# Fitting a nanobody to the RelE toxin

How does a binder cover an oily patch ringed by charges? Nonpolar side chains suit its center, but the charged rim needs polar partners or continued access to water. That is the problem posed by this site on RelE, an addiction module toxin from Desulfobacterales.

Target sequence: MTWTIKFIPKIKKELRRLDKKDAKALLDFLEKEVLPLENPRTLAIPLKKNLKEFWKFRVGDFRIIADIQDYELMILVVRVANRKNVYTKFQKPQKQTKLISFADLNKNH

Starting nanobody: QLQLVESGGGLVQAGGSMRLSCAASRNIEDLGMGWHRQAPGKQRELVAKIIYSYIRYADSVKGRFTISRDNTKNTVYLQMNSLKVEDTAVYYCAALDFEVDESYWGQGTQVTVSS

Predicted structure:
Amino acid sequence: MTWTIKFIPKIKKELRRLDKKDAKALLDFLEKEVLPLENPRTLAIPLKKNLKEFWKFRVGDFRIIADIQDYELMILVVRVANRKNVYTKFQKPQKQTKLISFADLNKNH
Amino acid sequence: QLQLVESGGGLVQAGGSMRLSCAASRNIEDLGMGWHRQAPGKQRELVAKIIYSYIRYADSVKGRFTISRDNTKNTVYLQMNSLKVEDTAVYYCAALDFEVDESYWGQGTQVTVSS
Repeated sequence: MTWTIKFIPKIKKELRRLDKKDAKALLDFLEKEVLPLENPRTLAIPLKKNLKEFWKFRVGDFRIIADIQDYELMILVVRVANRKNVYTKFQKPQKQTKLISFADLNKNH
Repeated sequence: QLQLVESGGGLVQAGGSMRLSCAASRNIEDLGMGWHRQAPGKQRELVAKIIYSYIRYADSVKGRFTISRDNTKNTVYLQMNSLKVEDTAVYYCAALDFEVDESYWGQGTQVTVSS
């Protein structure tokens, strides 16, 4: 079984606001620790208030919220949050309706 | 801070079709949106969800129901075809705002499928 990790468009913008070391640590965790697992839930805790469809990974001071879909073998990352979680809600939207891959986030430009 | 209002429910014969609408009080483009239902004496269950281009259906409705949304109208739809008596339930619109880790629910709309 081969899992795929995808990101909603806002994650790209949120990662750009982090120090490069923090962003790299988050992406490395997903690629090196989560992606190889047969069951990614072994490193996660369910998000109680939002039913059991969403899962939380902890990486240092950050948390990654994902929708883990067994049918599609897909981990959809929907949030990256610091403990104080100060994200700006009002960035101008790009009309991005497609999910973003690891390759798109790992590009060094 | 997000209000959801369902409409379109009612009585329909088995084999018929019905479209539910869920109007949101603000932009839904970045929200996880979905439909749930609760039949009498049963627990609420997911029917369909949509997160950007990702769509998921419950096995019991695949091929019969279609979720869609119109971001310009802040509205999510559930097109229900080939309805069965077992589809009888109160249908709830749900939204998840990932930015603040909050979920929101509408008051529900009754769908009754008669044989």

All structures and binding outcomes here are computational estimates, and none has been measured. Residues are numbered sequentially along each chain, without an antibody numbering scheme, and belong to the binder unless marked as the target's.

In the starting model, I51 and Y54 in the CDR2 loop and L96 and F98 in CDR3 cover target F54, M74, L76 and V78. At the rim, K49 forms a salt bridge with target D67. Each mutant is made from the best design so far.

## I51L

Can leucine stand in for its isomer?

Prediction: I51L ranks worse and is dropped. I51 rests against target F54 and L76, whereas the mutant cannot be placed reliably. Leucine is similarly oily but branches farther from the backbone, so shape may be the issue.

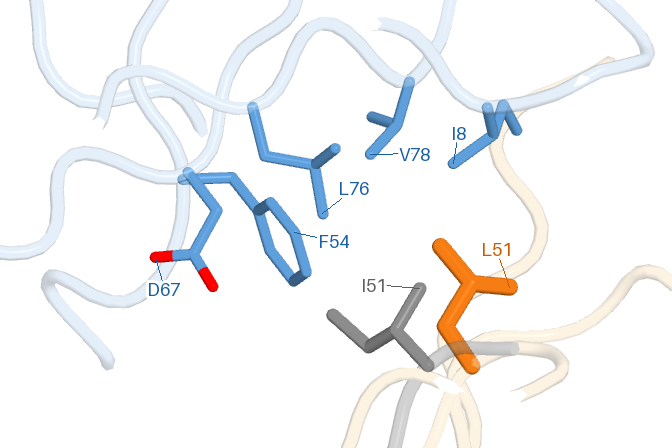
I51L near target F54, L76 and V78, with the old side chain gray, the new one orange and target residues blue. Each close-up shows one of several predicted models, with close polar atoms joined by dashes; the text follows the consensus of the predictions, so the two can differ.

## R56N and E99D

What do shorter polar side chains do?

Prediction: R56N with E99D ranks better, and both are carried forward. N56 only grazes target Q69, to which arginine makes a hydrogen bond. D99 remains near the like charge of target E14 but gains a salt bridge with target K10. That pairing may help, although the two effects are not separated here.

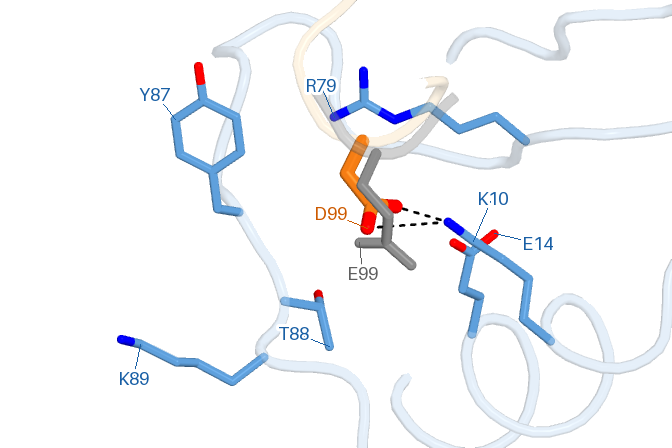
E99D with target K10, E14 and R79.

## N27W, I51L, N56S and F98Q

How do changes across all three loops fare?

Prediction: The four substitutions rank far lower and are discarded. No dependable bound structure emerges. Glutamine would put a polar amide where F98 meets target F54, V78 and R79, and I51L is already suspect. N27 and N56 have little contact to lose.

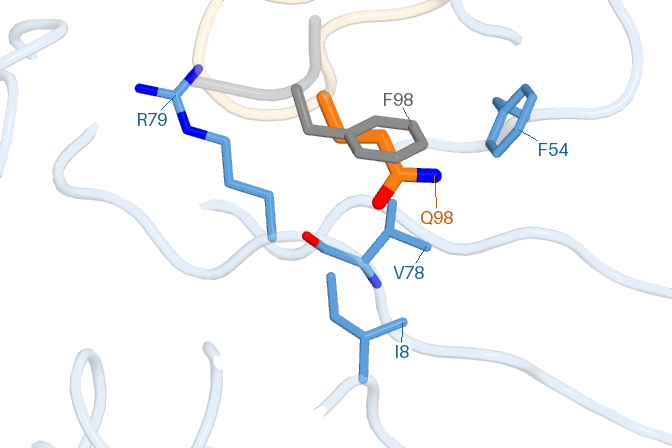
F98Q laid onto the earlier pose, near target F54, V78 and R79.

## K49Y, Y54S, N56Q and D99K

What if the rim's charges and polar groups are rearranged?

Prediction: This set is expected to be very damaging and is not kept. Its placement is uncertain, but it removes the charges that pair K49 with target E53 and D67, and D99 with target K10. Serine also lacks the ring that Y54 lays against target M74 and L76. Any of these losses could contribute.

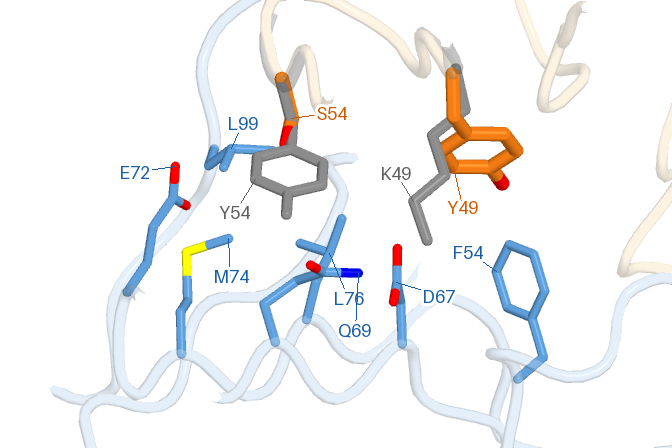
Y54S and K49Y laid onto the earlier pose, with target D67, Q69, M74 and L76.

## S53T and F98E

How does the site respond to threonine at 53 and an acid at 98?

Prediction: S53T with F98E ranks much worse and is set aside. S53 hydrogen bonds to target T97, but the mutant's contacts are unresolved. Burying glutamate against target F54 and V78 would probably be costly, since a charge gives up favorable contact with water.

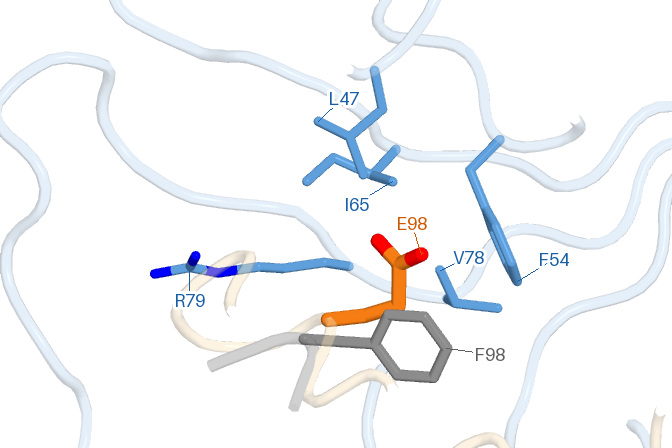
F98E laid onto the earlier pose, beside target F54, I65 and V78.

## E29L, Y52F, V100Y and D101V

What does a less acidic, oilier surface do?

Prediction: These substitutions are tolerated, ranking about the same, and are not adopted. F52 keeps tyrosine's contacts with target I8, P9 and T97, suggesting that the hydroxyl is dispensable. L29 meets target Q94 and V101 meets target L51, while I51 loses target F54. Gains and losses may cancel.

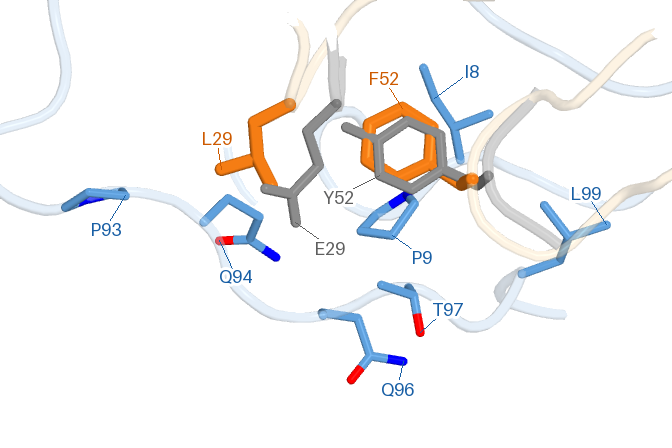
Y52F and E29L with target I8, P9, Q94 and T97.

## S53R and V100T

What happens with arginine at 53 and threonine at 100?

Prediction: S53R with V100T ranks higher and becomes the best design so far. Neither new residue holds a steady contact, and the hydrogen bonds to target T97 disappear. Elsewhere, I51 gains target D67 and V78, and N56 replaces Y54 against target Q69. The benefit may be indirect, as local contacts do not explain it.

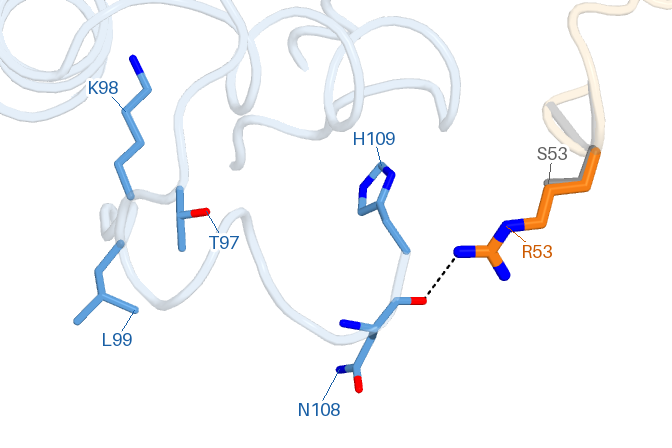
S53R near target T97, K98 and L99.

## K49N and F98K

Can the binder give up one lysine and add another?

Prediction: With K49N and F98K, computed binding is much weaker, so neither stays. The model settles on no trustworthy arrangement. Asparagine cannot preserve the salt bridge to target D67, and lysine would bring a charge to the nonpolar target F54 and V78.

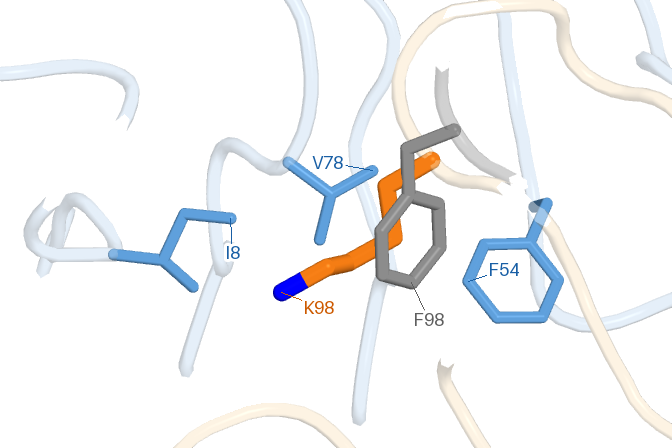
F98K laid onto the earlier pose, with target I8, F54 and V78.

## I51L alongside R53

Does leucine behave differently in the updated loop?

Prediction: I51L ranks far worse, and isoleucine stays. Here I51 touches target F54, D67, L76 and V78, while the leucine mutant has no reliable placement. Those surroundings may leave little room for different branching.

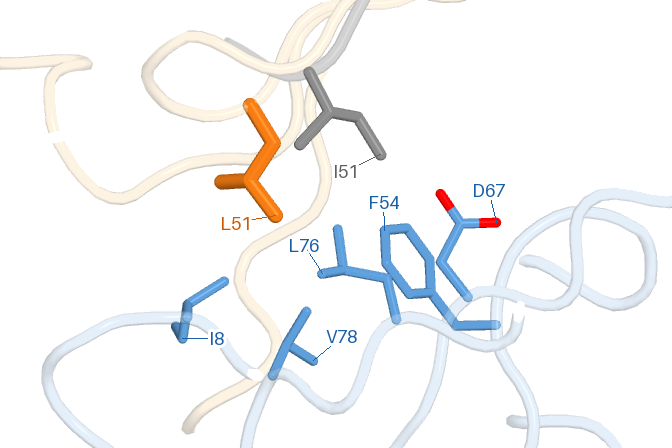
I51L among target F54, D67, L76 and V78.

## I51L and R53S

What if leucine comes with the original serine at 53?

Prediction: I51L with R53S ranks much lower and is discarded. The binder shifts, and L51 retains only target V78 from isoleucine's partners. Y52 loses target P9, and N56 loses target Q69. Y54's return to target Q69 and a salt bridge from D99 to target R79 apparently cannot compensate.

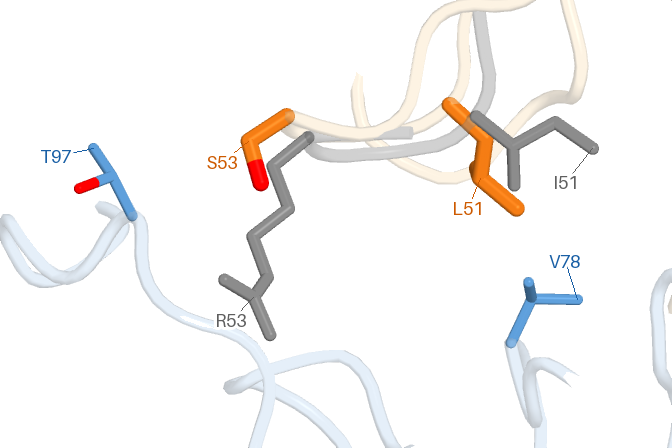
I51L and R53S near target V78 and T97, with the old binder laid onto the new pose.

## F98K and D101Q

How does a more positive CDR3 fare?

Prediction: F98K with D101Q is predicted to be severely damaging and is dropped. The bound geometry is uncertain. The mutant gives up both the ring against target F54 and V78 and the acid paired with target R79, so the blame cannot be divided.

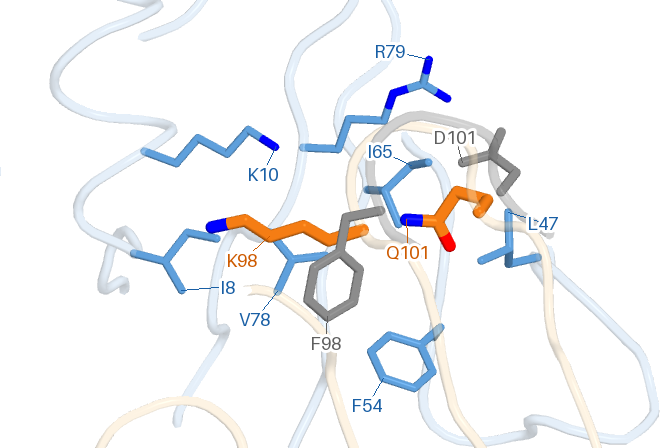
F98K and D101Q laid onto the earlier pose, with target L47, F54, V78 and R79.

## N56R

What does restoring arginine at 56 do?

Prediction: N56R ranks lower, so asparagine remains. N56 sits against target Q69 and hydrogen bonds to it, while arginine only brushes it. The compact amide seems better matched to this spacing.

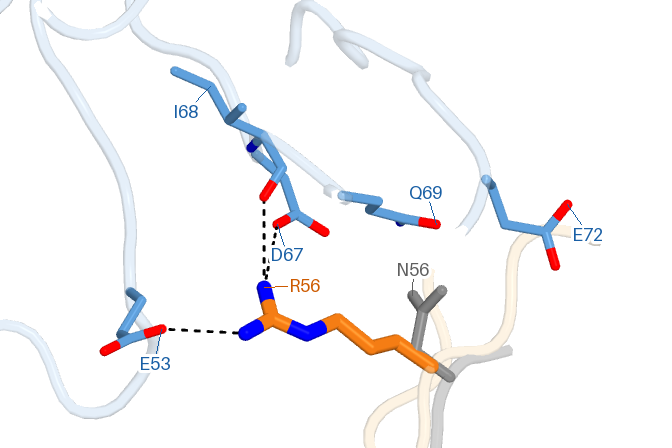
N56R with target D67, Q69 and E72.

## D101S

What follows when a small hydroxyl group replaces this acid?

Prediction: D101S is expected to be advantageous and is carried forward. Aspartate contacts target L47 and K48 and forms a salt bridge with target R79. In a shifted pose, serine hydrogen bonds to target R79, touches target L51 and makes a backbone hydrogen bond with target N50. L96 and S103 also reach target N50, so engaging that loop may outweigh the lost salt bridge.

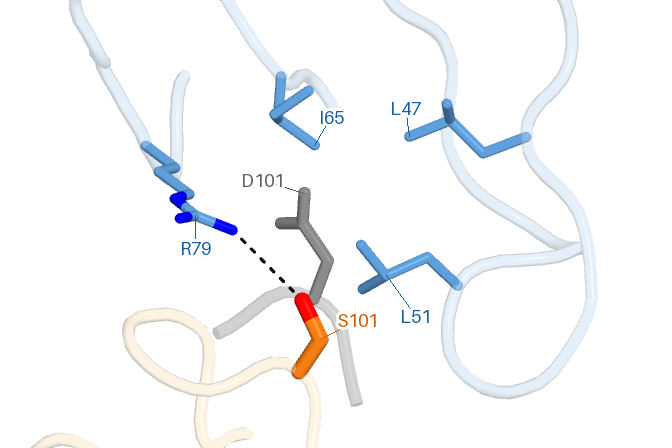
D101S beside target L47, L51, I65 and R79.

## I51L alongside S101

Does the shifted pose change the response to leucine?

Prediction: I51L again gives much weaker modelled binding and is rejected. I51 nestles against target F54, L76 and V78, whereas the mutant finds no convincing fit. Repeated losses from this single substitution suggest that hydrophobicity alone is insufficient.

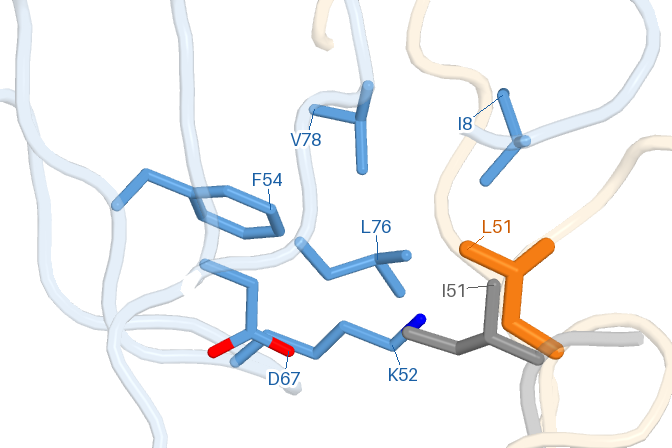
I51L with target K52, F54, L76 and V78.

## Y54W, I55V, S101E and S103G

How do a larger ring, a longer acid and two trimmed side chains combine?

Prediction: Together they rank better, and all four are kept. W54 preserves tyrosine's contacts with target K6, M74 and L76 and adds target I8. E101 trades serine's contacts for salt bridges with target K49 and R79 and packing against target I65. V55 has no lasting contact, and G103 loses serine's hydrogen bond to target N50.

Framework residues H36 and L46 also gain contacts along target N50 to K52. Broader packing and charge pairing plausibly help, but no substitution is isolated.

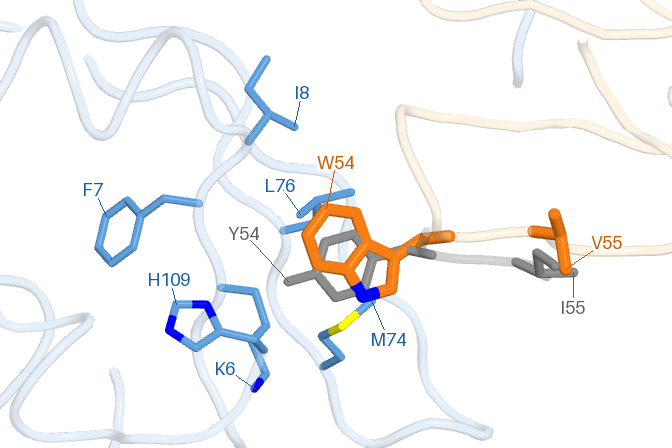
Y54W and I55V near target K6, I8, M74 and L76.

## G34L, I51N, R53T and F98H

What about a more polar center, with changes at 34 and 53?

Prediction: This combination ranks far lower and is discarded. It cannot be positioned with confidence. Asparagine and histidine probably suit target F54, L76 and V78 poorly, and leucine adds bulk where G34 skims target L51.

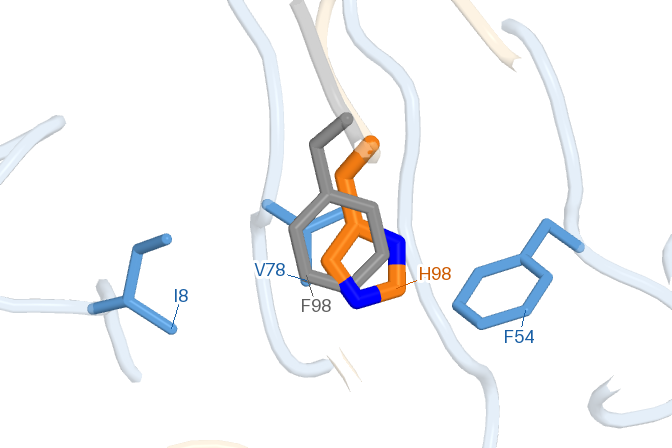
F98H laid onto the earlier pose, near target I8, F54 and V78.

## G34W, K49Y, A94I and G103S

What does extra bulk around target N50 and L51 do?

Prediction: These substitutions rank much worse and are not retained. W34 and I94 press against target L51, which their predecessors scarcely reach, while S103 stays marginal. Y49 replaces the salt bridge to target D67 with a hydrogen bond. H36 loses its bond to target N50, and L46 loses target L51 and K52. The added packing may displace more useful interactions.

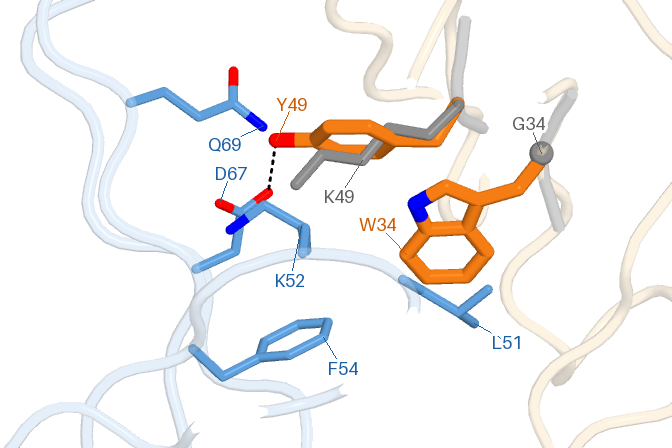
K49Y and G34W with target L51, K52, F54 and D67.

## A95F

How does an aromatic ring fare at 95?

Prediction: A95F makes predicted binding far weaker, so alanine stays. Its backbone hydrogen bond to target N50 vanishes in the mutant, and phenylalanine finds no steady partner. The same H36 and L46 contacts disappear again, suggesting that bulk disturbs how this target loop is seated.

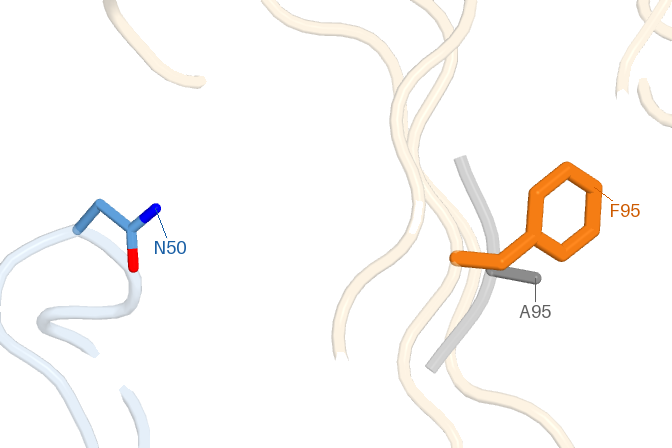
A95F beside target N50.

## The resulting design

The overall best is the mutant that adds Y54W, I55V, S101E and S103G. It ranks far above the start and has a confidently predicted interface. Relative to the starting nanobody, it carries S53R, Y54W, I55V, R56N, E99D, V100T, D101E and S103G.

Final sequence: QLQLVESGGGLVQAGGSMRLSCAASRNIEDLGMGWHRQAPGKQRELVAKIIYRWVNYADSVKGRFTISRDNTKNTVYLQMNSLKVEDTAVYYCAALDFDTEEGYWGQGTQVTVSS

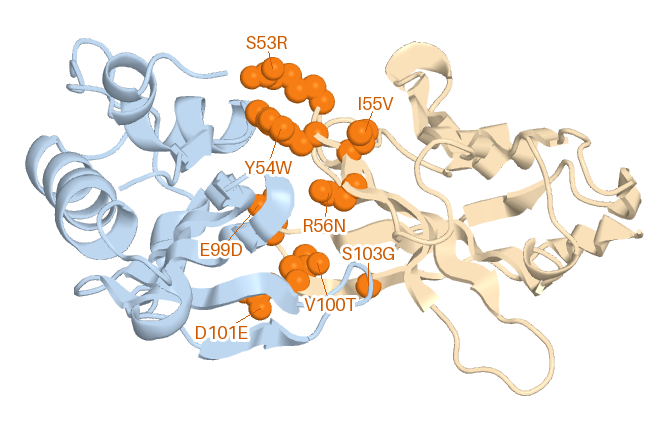
The final complex, with the target pale blue, the binder pale orange and side chains that differ from the start as orange spheres.

## What this target wants from a binder

The predictions favor a closely fitted nonpolar center: I51 and F98 over target F54 and V78, L96 alongside, and a large aromatic at 54 over target M74 and L76. The case for isoleucine is direct. The case for F98 is less certain, because its replacements always come with other substitutions.

At the rim, they favor complementary polar groups: K49 for target D67, a short amide at 56 for target Q69, D99 for target K10 and R79, and E101 for target K49 and R79. Charge is not everything at 101, where serine outranks aspartate.

They also favor keeping A95 small, and perhaps G34 and A94, which seems to let H36 and L46 meet target N50 to L51 and K52. The changes to avoid are leucine at 51, polar or charged groups in the center, loss of the binder's lysine at 49, and bulk beside that target loop.